Changing a nanobody against a Listeria innocua protein

The starting design is a nanobody that sits with its CDR loops against an aromatic-rich loop of the target, a DUF1033 family protein from Listeria innocua. All structures and binding effects here are inferred by computation, not observed.

Target: MTKWNVYLTKGEYEPWWFFEEWETSIQADFTFSEKEAAFAKYQELAEGLLRNYPNHQTKKDCLLAAWNEEEVEYCEDCEDDIQTFHGLILFFNGEVYQPTSEEKETIFKNVLTFA

Starting design: EVQLLESGGGLVQPGGSLRLSCAASGRSVSSLVMAWFRQAPGKERELVSEIFAYNLTFYADSVKGRFTISRDNSKNTLYLQMNSLKPEDTAVYYCNAVDPKHGRLFEYWGQGTLVTVSS

Computed backbone of the complex, before any changes:
């Protein structure tokens, strides 16, 4: 069975770390059976993050972090403010999707930076 | 407290292979983001490979296709399989682990294991 998930996350880390219990940071899970629908949703959400947040970083594959330096939460144990990150993740059948070279140059070119 | 101990280094001829091991204690390797770094004499320490969850791995361009990072949760051990070794791979190889705490990242390092690639 084919399953695509587009996750929006909000938490203390960029979305690519996947530390234990990272799923608690998921704010929205858009599930599709069709690749094209998942890609369209991903692009829509990525464009929104790029428009609404001044800071962005991408990591290999379809992983995007966005943040505003002013959006922090106080951590009493740390006695310091912790940066809030908004993340965007694309999964295919339970794993991080790895775009083809063509997809990187066409579909994702304007929203992701590949290293 | 996480402790990391590397082993498997040695002298090997160009074109040869070695497998490095990094035994971890204090935390499960499945709870950590782990990496291999290397440092040649007179150079800065450089990232060789990283392993995250969900089949997410990264390799430096200089080692892609020759090196493979993996881990074995039952032995709590990280591995680096190094094939087609070249003299420029000569370095001390270090195991690295990153452990999250409240929006912060704590790094742990092993002592290093020497790999020498020479005829």
């Amino acid at each position: 069975m084919t399953k695509w998930n587009v996750y929006l996350t909000k938490g203390e880390y960029e979305p690519w770390w996947f530390f234990e219990e990272w799923e608690t940071s998921i704010q929205a899970d858009f599930t599709f059976s069709e690749k094209e629908a998942a890609f369209a949703k991903y692009q829509e959400l990525a464009e929104g993050l790029l428009r609404n947040y001044p800071n962005h970083q991408t990591k290999k594959d379809c992983l995007l972090a966005a943040w505003n330096e002013e959006e922090v939460e106080y951590c009493e144990d740390c006695e310091d403010d912790i940066q809030t990150f908004h993340g965007l993740i694309l999964f295919f059948n339970g794993e991080v999707y790895q775009p083809t070279s063509e997809e990187k140059e066409t579909i994702f070119k304007n929203v992701l930076t590949f290293a | 407290e996480v402790q990391l101990l590397e082993s498997g280094g040695g002298l090997v001829q160009p074109g040869g292979s070695l497998r490095l091991s990094c035994a971890a204690s204090g935390r499960s390797v499945s709870s950590l983001v782990m990496a291999w770094f290397r440092q040649a004499p007179g150079k800065e320490r450089e990232l060789v490979s990283e392993i995250f969850a969900y089949n997410l791995t990264f390799y430096a361009d200089s080692v892609k296709g020759r090196f493979t990072i993996s881990r074995d949760n039952s032995k709590n051990t990280l591995y680096l399989q190094m094939n087609s070794l070249k003299p420029e791979d000569t370095a001390v190889y270090y195991c690295n682990a990153v452990d999250p705490k409240h929006g912060r990242l704590f790094e742990y390092w092993g002592q290093g294991t020497l790999v020498t690639v020479s005829s």

Numbering is sequential along each chain, not an antibody scheme. CDR1 meets target Trp17 and Phe19, CDR2 spans target Trp16, Phe18, Trp22, Lys59 and Lys60, and CDR3 lies along target Tyr13 and Cys78. Each step changes the binder and is compared with the reference, the best design so far.

Step 1. Leu56 in CDR2 only grazes target Trp16, Phe18, Asp61 and Leu63. What does L56R do?

Result: The variant is expected to be a much weaker binder and is dropped. It has no reliable pose, but a long, charged side chain probably suits these largely hydrophobic surroundings poorly.

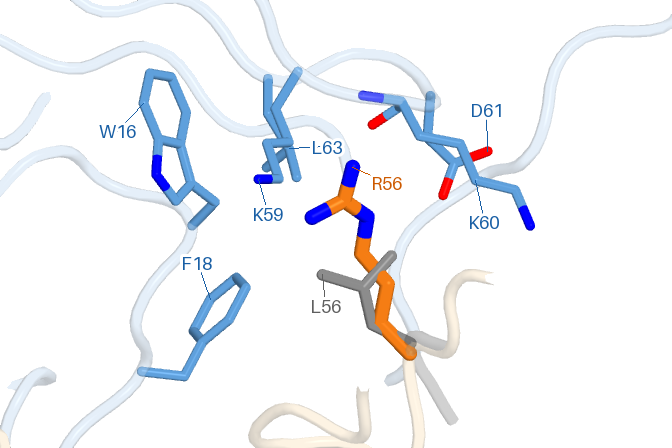
L56R overlaid on the reference pose near target Trp16, Phe18 and Asp61, with the old side chain gray, the new one orange and target residues blue. Throughout, dashed lines are the polar contacts of just the one model drawn; the description keeps to bonds found in a majority of the models.

Step 2. In CDR2, Glu50 forms a salt bridge with target Lys59, and Phe52 rests against target Trp16 and Trp17. How do E50W and F52H fare together?

Result: Much weaker binding is expected, so neither stays. The pose is uncertain. Tryptophan cannot form the salt bridge, though either change could be responsible.

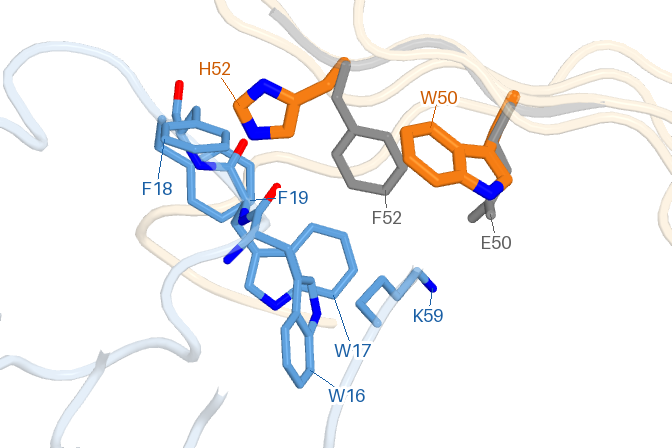
E50W and F52H overlaid on the reference pose near target Trp16, Trp17 and Lys59.

Step 3. His102 in CDR3 lies against target Cys75, Asp77 and Cys78. What follows from H102V?

Result: This is expected to be a far weaker binder and is set aside. No dependable pose emerges; valine may lack the reach and polar ring this site favors.

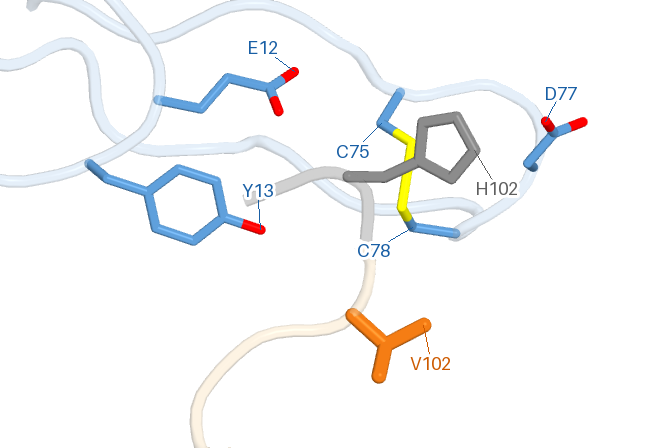
H102V overlaid on the reference pose near target Cys75, Asp77 and Cys78.

Step 4. Glu50 pairs with target Lys59. Tyr54 in CDR2 contacts target Phe18, Trp22 and Phe91 and hydrogen-bonds to Trp22 and Glu23. Arg104 in CDR3 pairs with target Asp80 and bonds through its backbone to Tyr13. What about E50Y, Y54M and R104F?

Result: The trio is expected to bind much more weakly and is discarded. Its placement is unresolved. Lost charge pairing is a plausible cause, but no change is isolated.

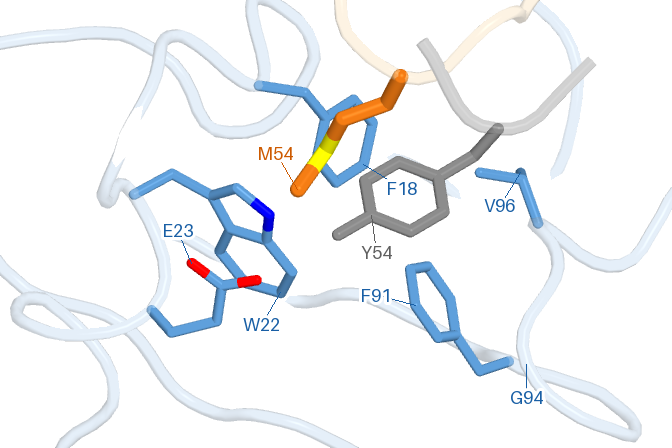
Y54M overlaid on the reference pose near target Phe18, Trp22 and Glu23.

Step 5. Val33 in CDR1 touches target Trp17 and Phe19, while Asn55 in CDR2 hydrogen-bonds to target Glu95. What comes of V33I with N55G?

Result: A weaker binder is expected, and the reference stands. With no trustworthy pose, crowding by isoleucine and loosening of the loop by glycine are both only possibilities.

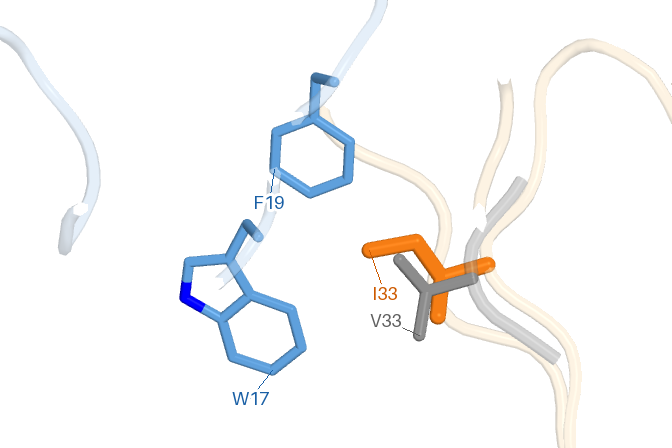
V33I beside target Trp17 and Phe19.

Step 6. In CDR2, Glu50 pairs with target Lys59, Tyr54 meets target Phe18, Trp22 and Phe91, and Phe58 leans on target Lys60. How do E50R, Y54W and F58Y fare?

Result: Expected binding is far weaker, and the set is rejected. The pose is unclear, though Arg50 could be repelled by the target's lysines.

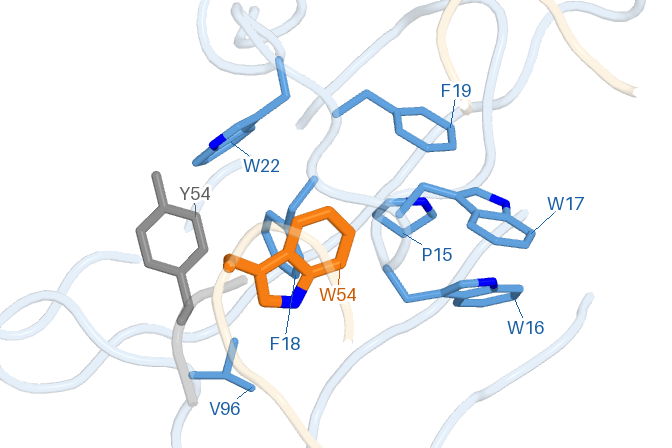
Y54W overlaid on the reference pose near target Trp17, Phe18 and Trp22.

Step 7. Ser31 in CDR1 just brushes target Phe19. What does S31P do?

Result: The variant is expected to bind about as well, and the reference is unchanged. Proline makes the same faint contact, suggesting a peripheral position.

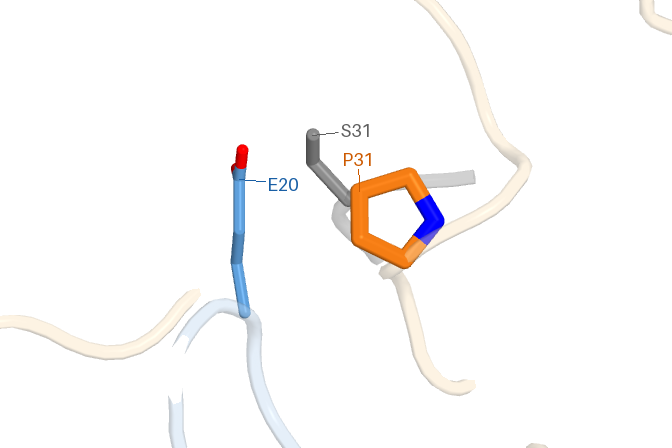
S31P near target Glu20.

Step 8. Phe58 leans on target Lys60. What happens with F58Y alone?

Result: This is expected to be a stronger binder and becomes the reference. Tyr58 lies against target Lys59 and Lys60 and hydrogen-bonds to the Lys60 backbone, while binder Phe52 gains contact with Lys59. The hydroxyl likely adds a polar anchor while the ring keeps its packing. The loss in step 6 therefore probably came from the other changes.

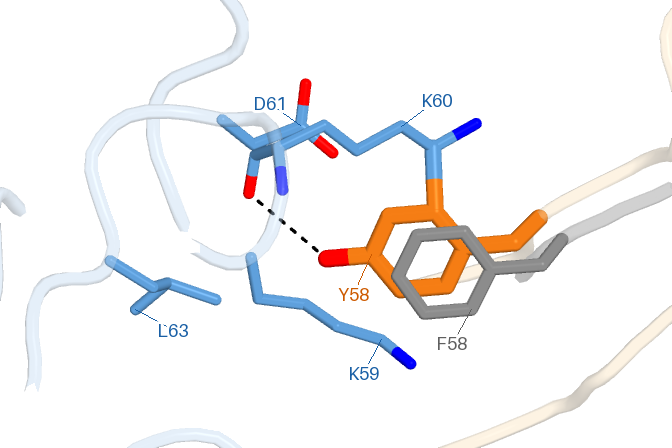
F58Y beside target Lys59, Lys60 and Asp61.

Step 9. Val33 touches target Trp17 and Phe19, Tyr58 holds target Lys59 and Lys60, and the Arg104 backbone bonds to target Tyr13. What about V33I, Y58R and R104Q?

Result: The combination is expected to be a much weaker binder and is dropped. It finds no convincing pose. Arg58 would put positive charge beside the target's lysines, one possible cause among several.

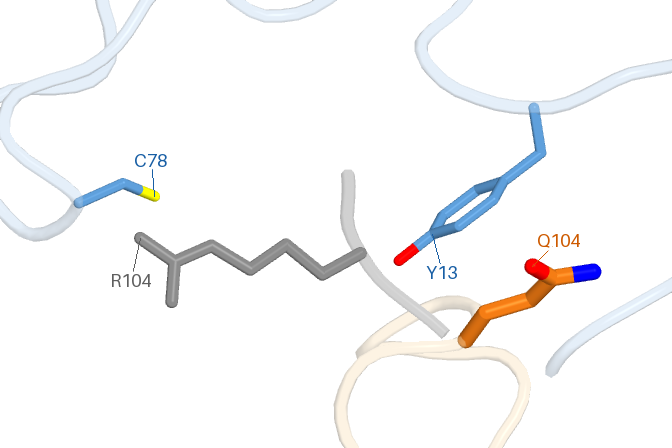
R104Q overlaid on the reference pose near target Tyr13 and Cys78.

Step 10. Phe52 contacts target Trp16, Trp17 and Lys59. Tyr54 contacts target Phe18, Trp22 and Phe91, with hydrogen bonds to Trp22 and Glu23. What follows from F52N and Y54A?

Result: A stronger binder is expected, and both changes carry forward. Asn52 sits against target Phe18, and Ala54 only skims Phe18 and Trp22. Binder Glu50 switches from target Lys59 to Lys60, and binder Ala53 and Leu56 gain target Phe19 and Glu95, respectively. Binder Asn55 loses its bond to Glu95, and Tyr58 leaves Lys59. Shedding bulky rings may let CDR2 settle differently, though the credit is shared.

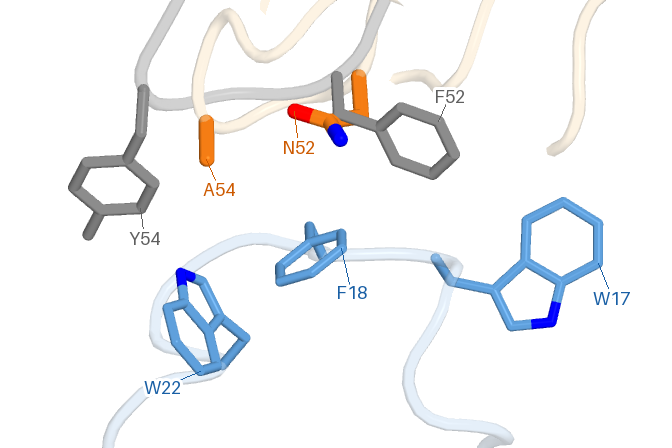
F52N and Y54A near target Trp17, Phe18 and Trp22, with the old binder overlaid on the new pose.

Step 11. In CDR3, Val98 touches target Trp17, His102 meets target Asp77 and Cys78, and Leu105 nestles among target Tyr13, Trp17 and Phe19. How do V98D, H102T and L105W fare?

Result: Binding is expected to be far weaker, so none is kept. The pose is undetermined. A charge or extra bulk against the aromatic rings could hurt, as could losing the histidine.

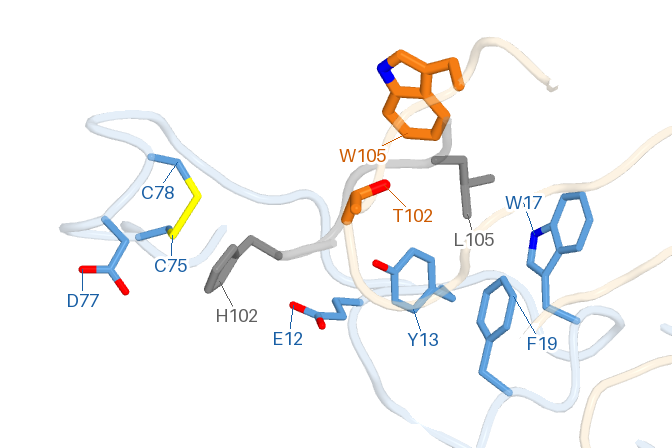
H102T and L105W overlaid on the reference pose near target Tyr13, Trp17, Phe19 and Cys78.

Step 12. Asp99 in CDR3 has no lasting target contact, while Leu105 meets target Tyr13, Trp17 and Phe19. What do D99E and L105P do?

Result: The pair is expected to give a stronger binder and becomes the reference. Pro105 keeps those aromatic partners, Glu99 grazes target Phe19, and binder His102 regains target Cys75. Binder Gly103 and Arg104 lose backbone bonds to target Tyr13, so contacts alone do not explain the gain. Proline may stiffen the loop, but it is not tested separately.

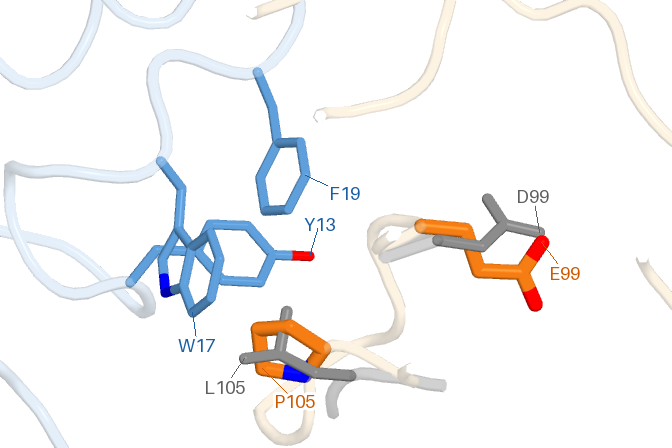
D99E and L105P beside target Tyr13, Trp17 and Phe19.

Step 13. Val33 touches target Trp17 and Phe19, and Leu56 now lies against target Phe18, Phe91 and Glu95. What comes of V33M with L56I?

Result: This variant is expected to be a much weaker binder and is discarded. Met33 keeps only Trp17, Ile56 trades Glu95 for target Val96, and binder Gly103 loses its backbone bond to target Glu12. Both changes stay hydrophobic, so shape may matter at one or both sites.

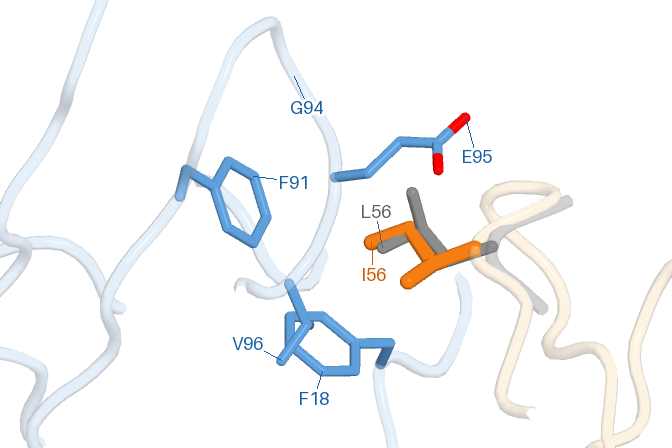
L56I beside target Phe18, Phe91, Glu95 and Val96.

Step 14. Ala54 skims target Phe18 and Trp22. What does A54K do?

Result: Expected binding is about the same, and the reference stands. Lys54 contacts target Phe18, Glu20 and Trp22, bonds to the Glu20 backbone and forms a salt bridge with Glu23. The cost of ordering and desolvating a lysine may cancel these gains.

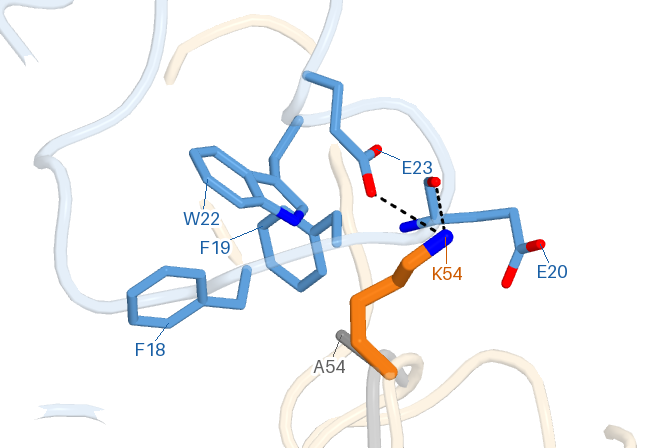
A54K beside target Phe18, Glu20, Trp22 and Glu23.

Step 15. Glu50 pairs with target Lys60, Ala54 skims target Phe18 and Trp22, and Lys101 in CDR3 bonds through its backbone to target Tyr13. What about E50D, A54K and K101S?

Result: Together they are expected to make a stronger binder, and all carry forward. Asp50 keeps the salt bridge, Ser101 keeps the backbone bond, and Lys54 has no stable contact. Binder Asn52 gains a hydrogen bond to the target Phe18 backbone, and Tyr58 gains one to target Asp61. Against this, binder Asp61 nears the like-charged target Asp61, and binder Val33, Ala53 and Leu56 lose target Trp17, Phe19 and Phe91, respectively. The shorter acid may let CDR2 seat better, though no change can claim the gain alone.

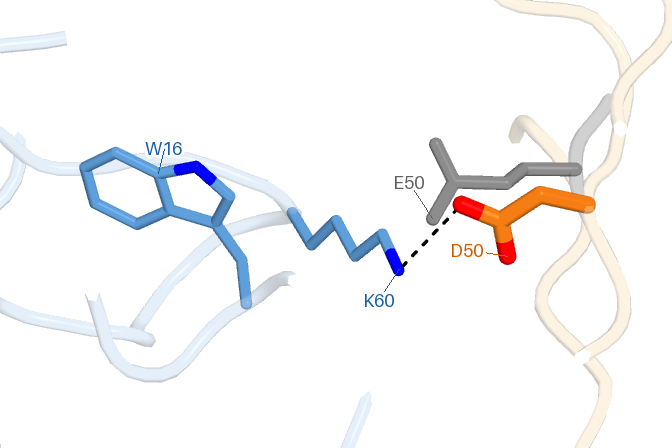
E50D beside target Trp16 and Lys60.

Step 16. Tyr58 contacts target Lys60, Val96 and Gln98 and bonds to Asp61, while His102 rests on target Cys75 and Cys78. How do Y58R and H102Y fare?

Result: A far weaker binder is expected, and both are dropped. No pose is dependable. Arginine may be repelled by Lys60, and tyrosine may be too large for the histidine's site.

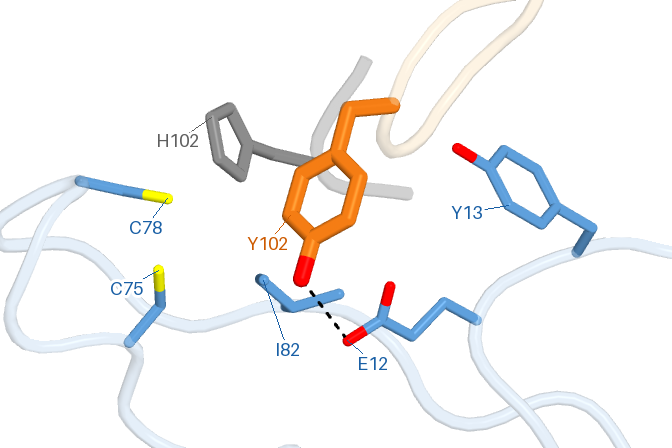
H102Y overlaid on the reference pose near target Tyr13, Cys75 and Cys78.

Step 17. Asn52 hydrogen-bonds to the target Phe18 backbone, and Tyr58 to target Asp61. What follows from N52V and Y58F?

Result: The variant is expected to be a weaker binder and is not kept. Val52 still touches Phe18, and Phe58 meets target Lys60, Asp61 and Gln98, but neither side chain can hydrogen-bond. Binder Asp61 and Gly103 also lose bonds to target Gln98 and Tyr13. These losses apparently outweigh gains such as a salt bridge from binder Lys54 to target Glu23.

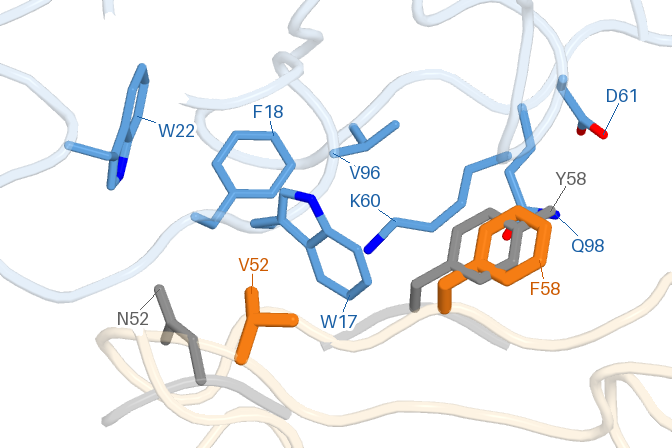
N52V and Y58F beside target Phe18, Lys60, Asp61 and Gln98.

The best design comes from step 15 and carries E50D, F52N, Y54K, F58Y, D99E, K101S and L105P. It is expected to be a much stronger binder than the start, and its interface is predicted with confidence.

Final design: EVQLLESGGGLVQPGGSLRLSCAASGRSVSSLVMAWFRQAPGKERELVSDINAKNLTYYADSVKGRFTISRDNSKNTLYLQMNSLKPEDTAVYYCNAVEPSHGRPFEYWGQGTLVTVSS

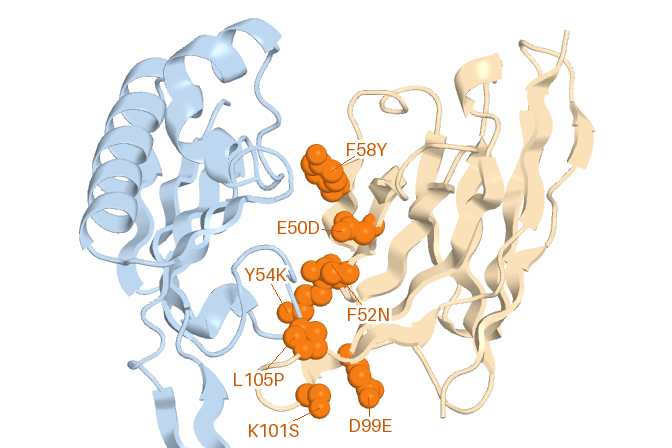
The final complex, with the target pale blue, the binder pale orange and side chains that differ from the start as orange spheres.

Against target Tyr13, Trp17 and Phe19, the predictions favor compact nonpolar side chains: binder Val33, Val98, Pro100 and Pro105. Backbone bonds from binder Ser101 and Gly103 hold target Tyr13, and binder His102 covers target Cys75 and Cys78.

In CDR2 they favor an acid at 50 for target Lys60, a small polar asparagine at 52 and leucine at 56 for target Phe18, and tyrosine at 58 for its ring and hydroxyl. Framework residues Leu47, Asp61 and Lys64 extend the interface across target Lys60, Gln98 and Lys104. Positions 31 and 54 tolerate proline and lysine, respectively, with little predicted effect.

The clearest changes to avoid are arginine at 56 and valine at 102, each tested alone. Combined changes also caution against losing the acid at 50, placing arginine at 58, enlarging Val33, or stripping the hydrogen-bonding groups from 52 and 58.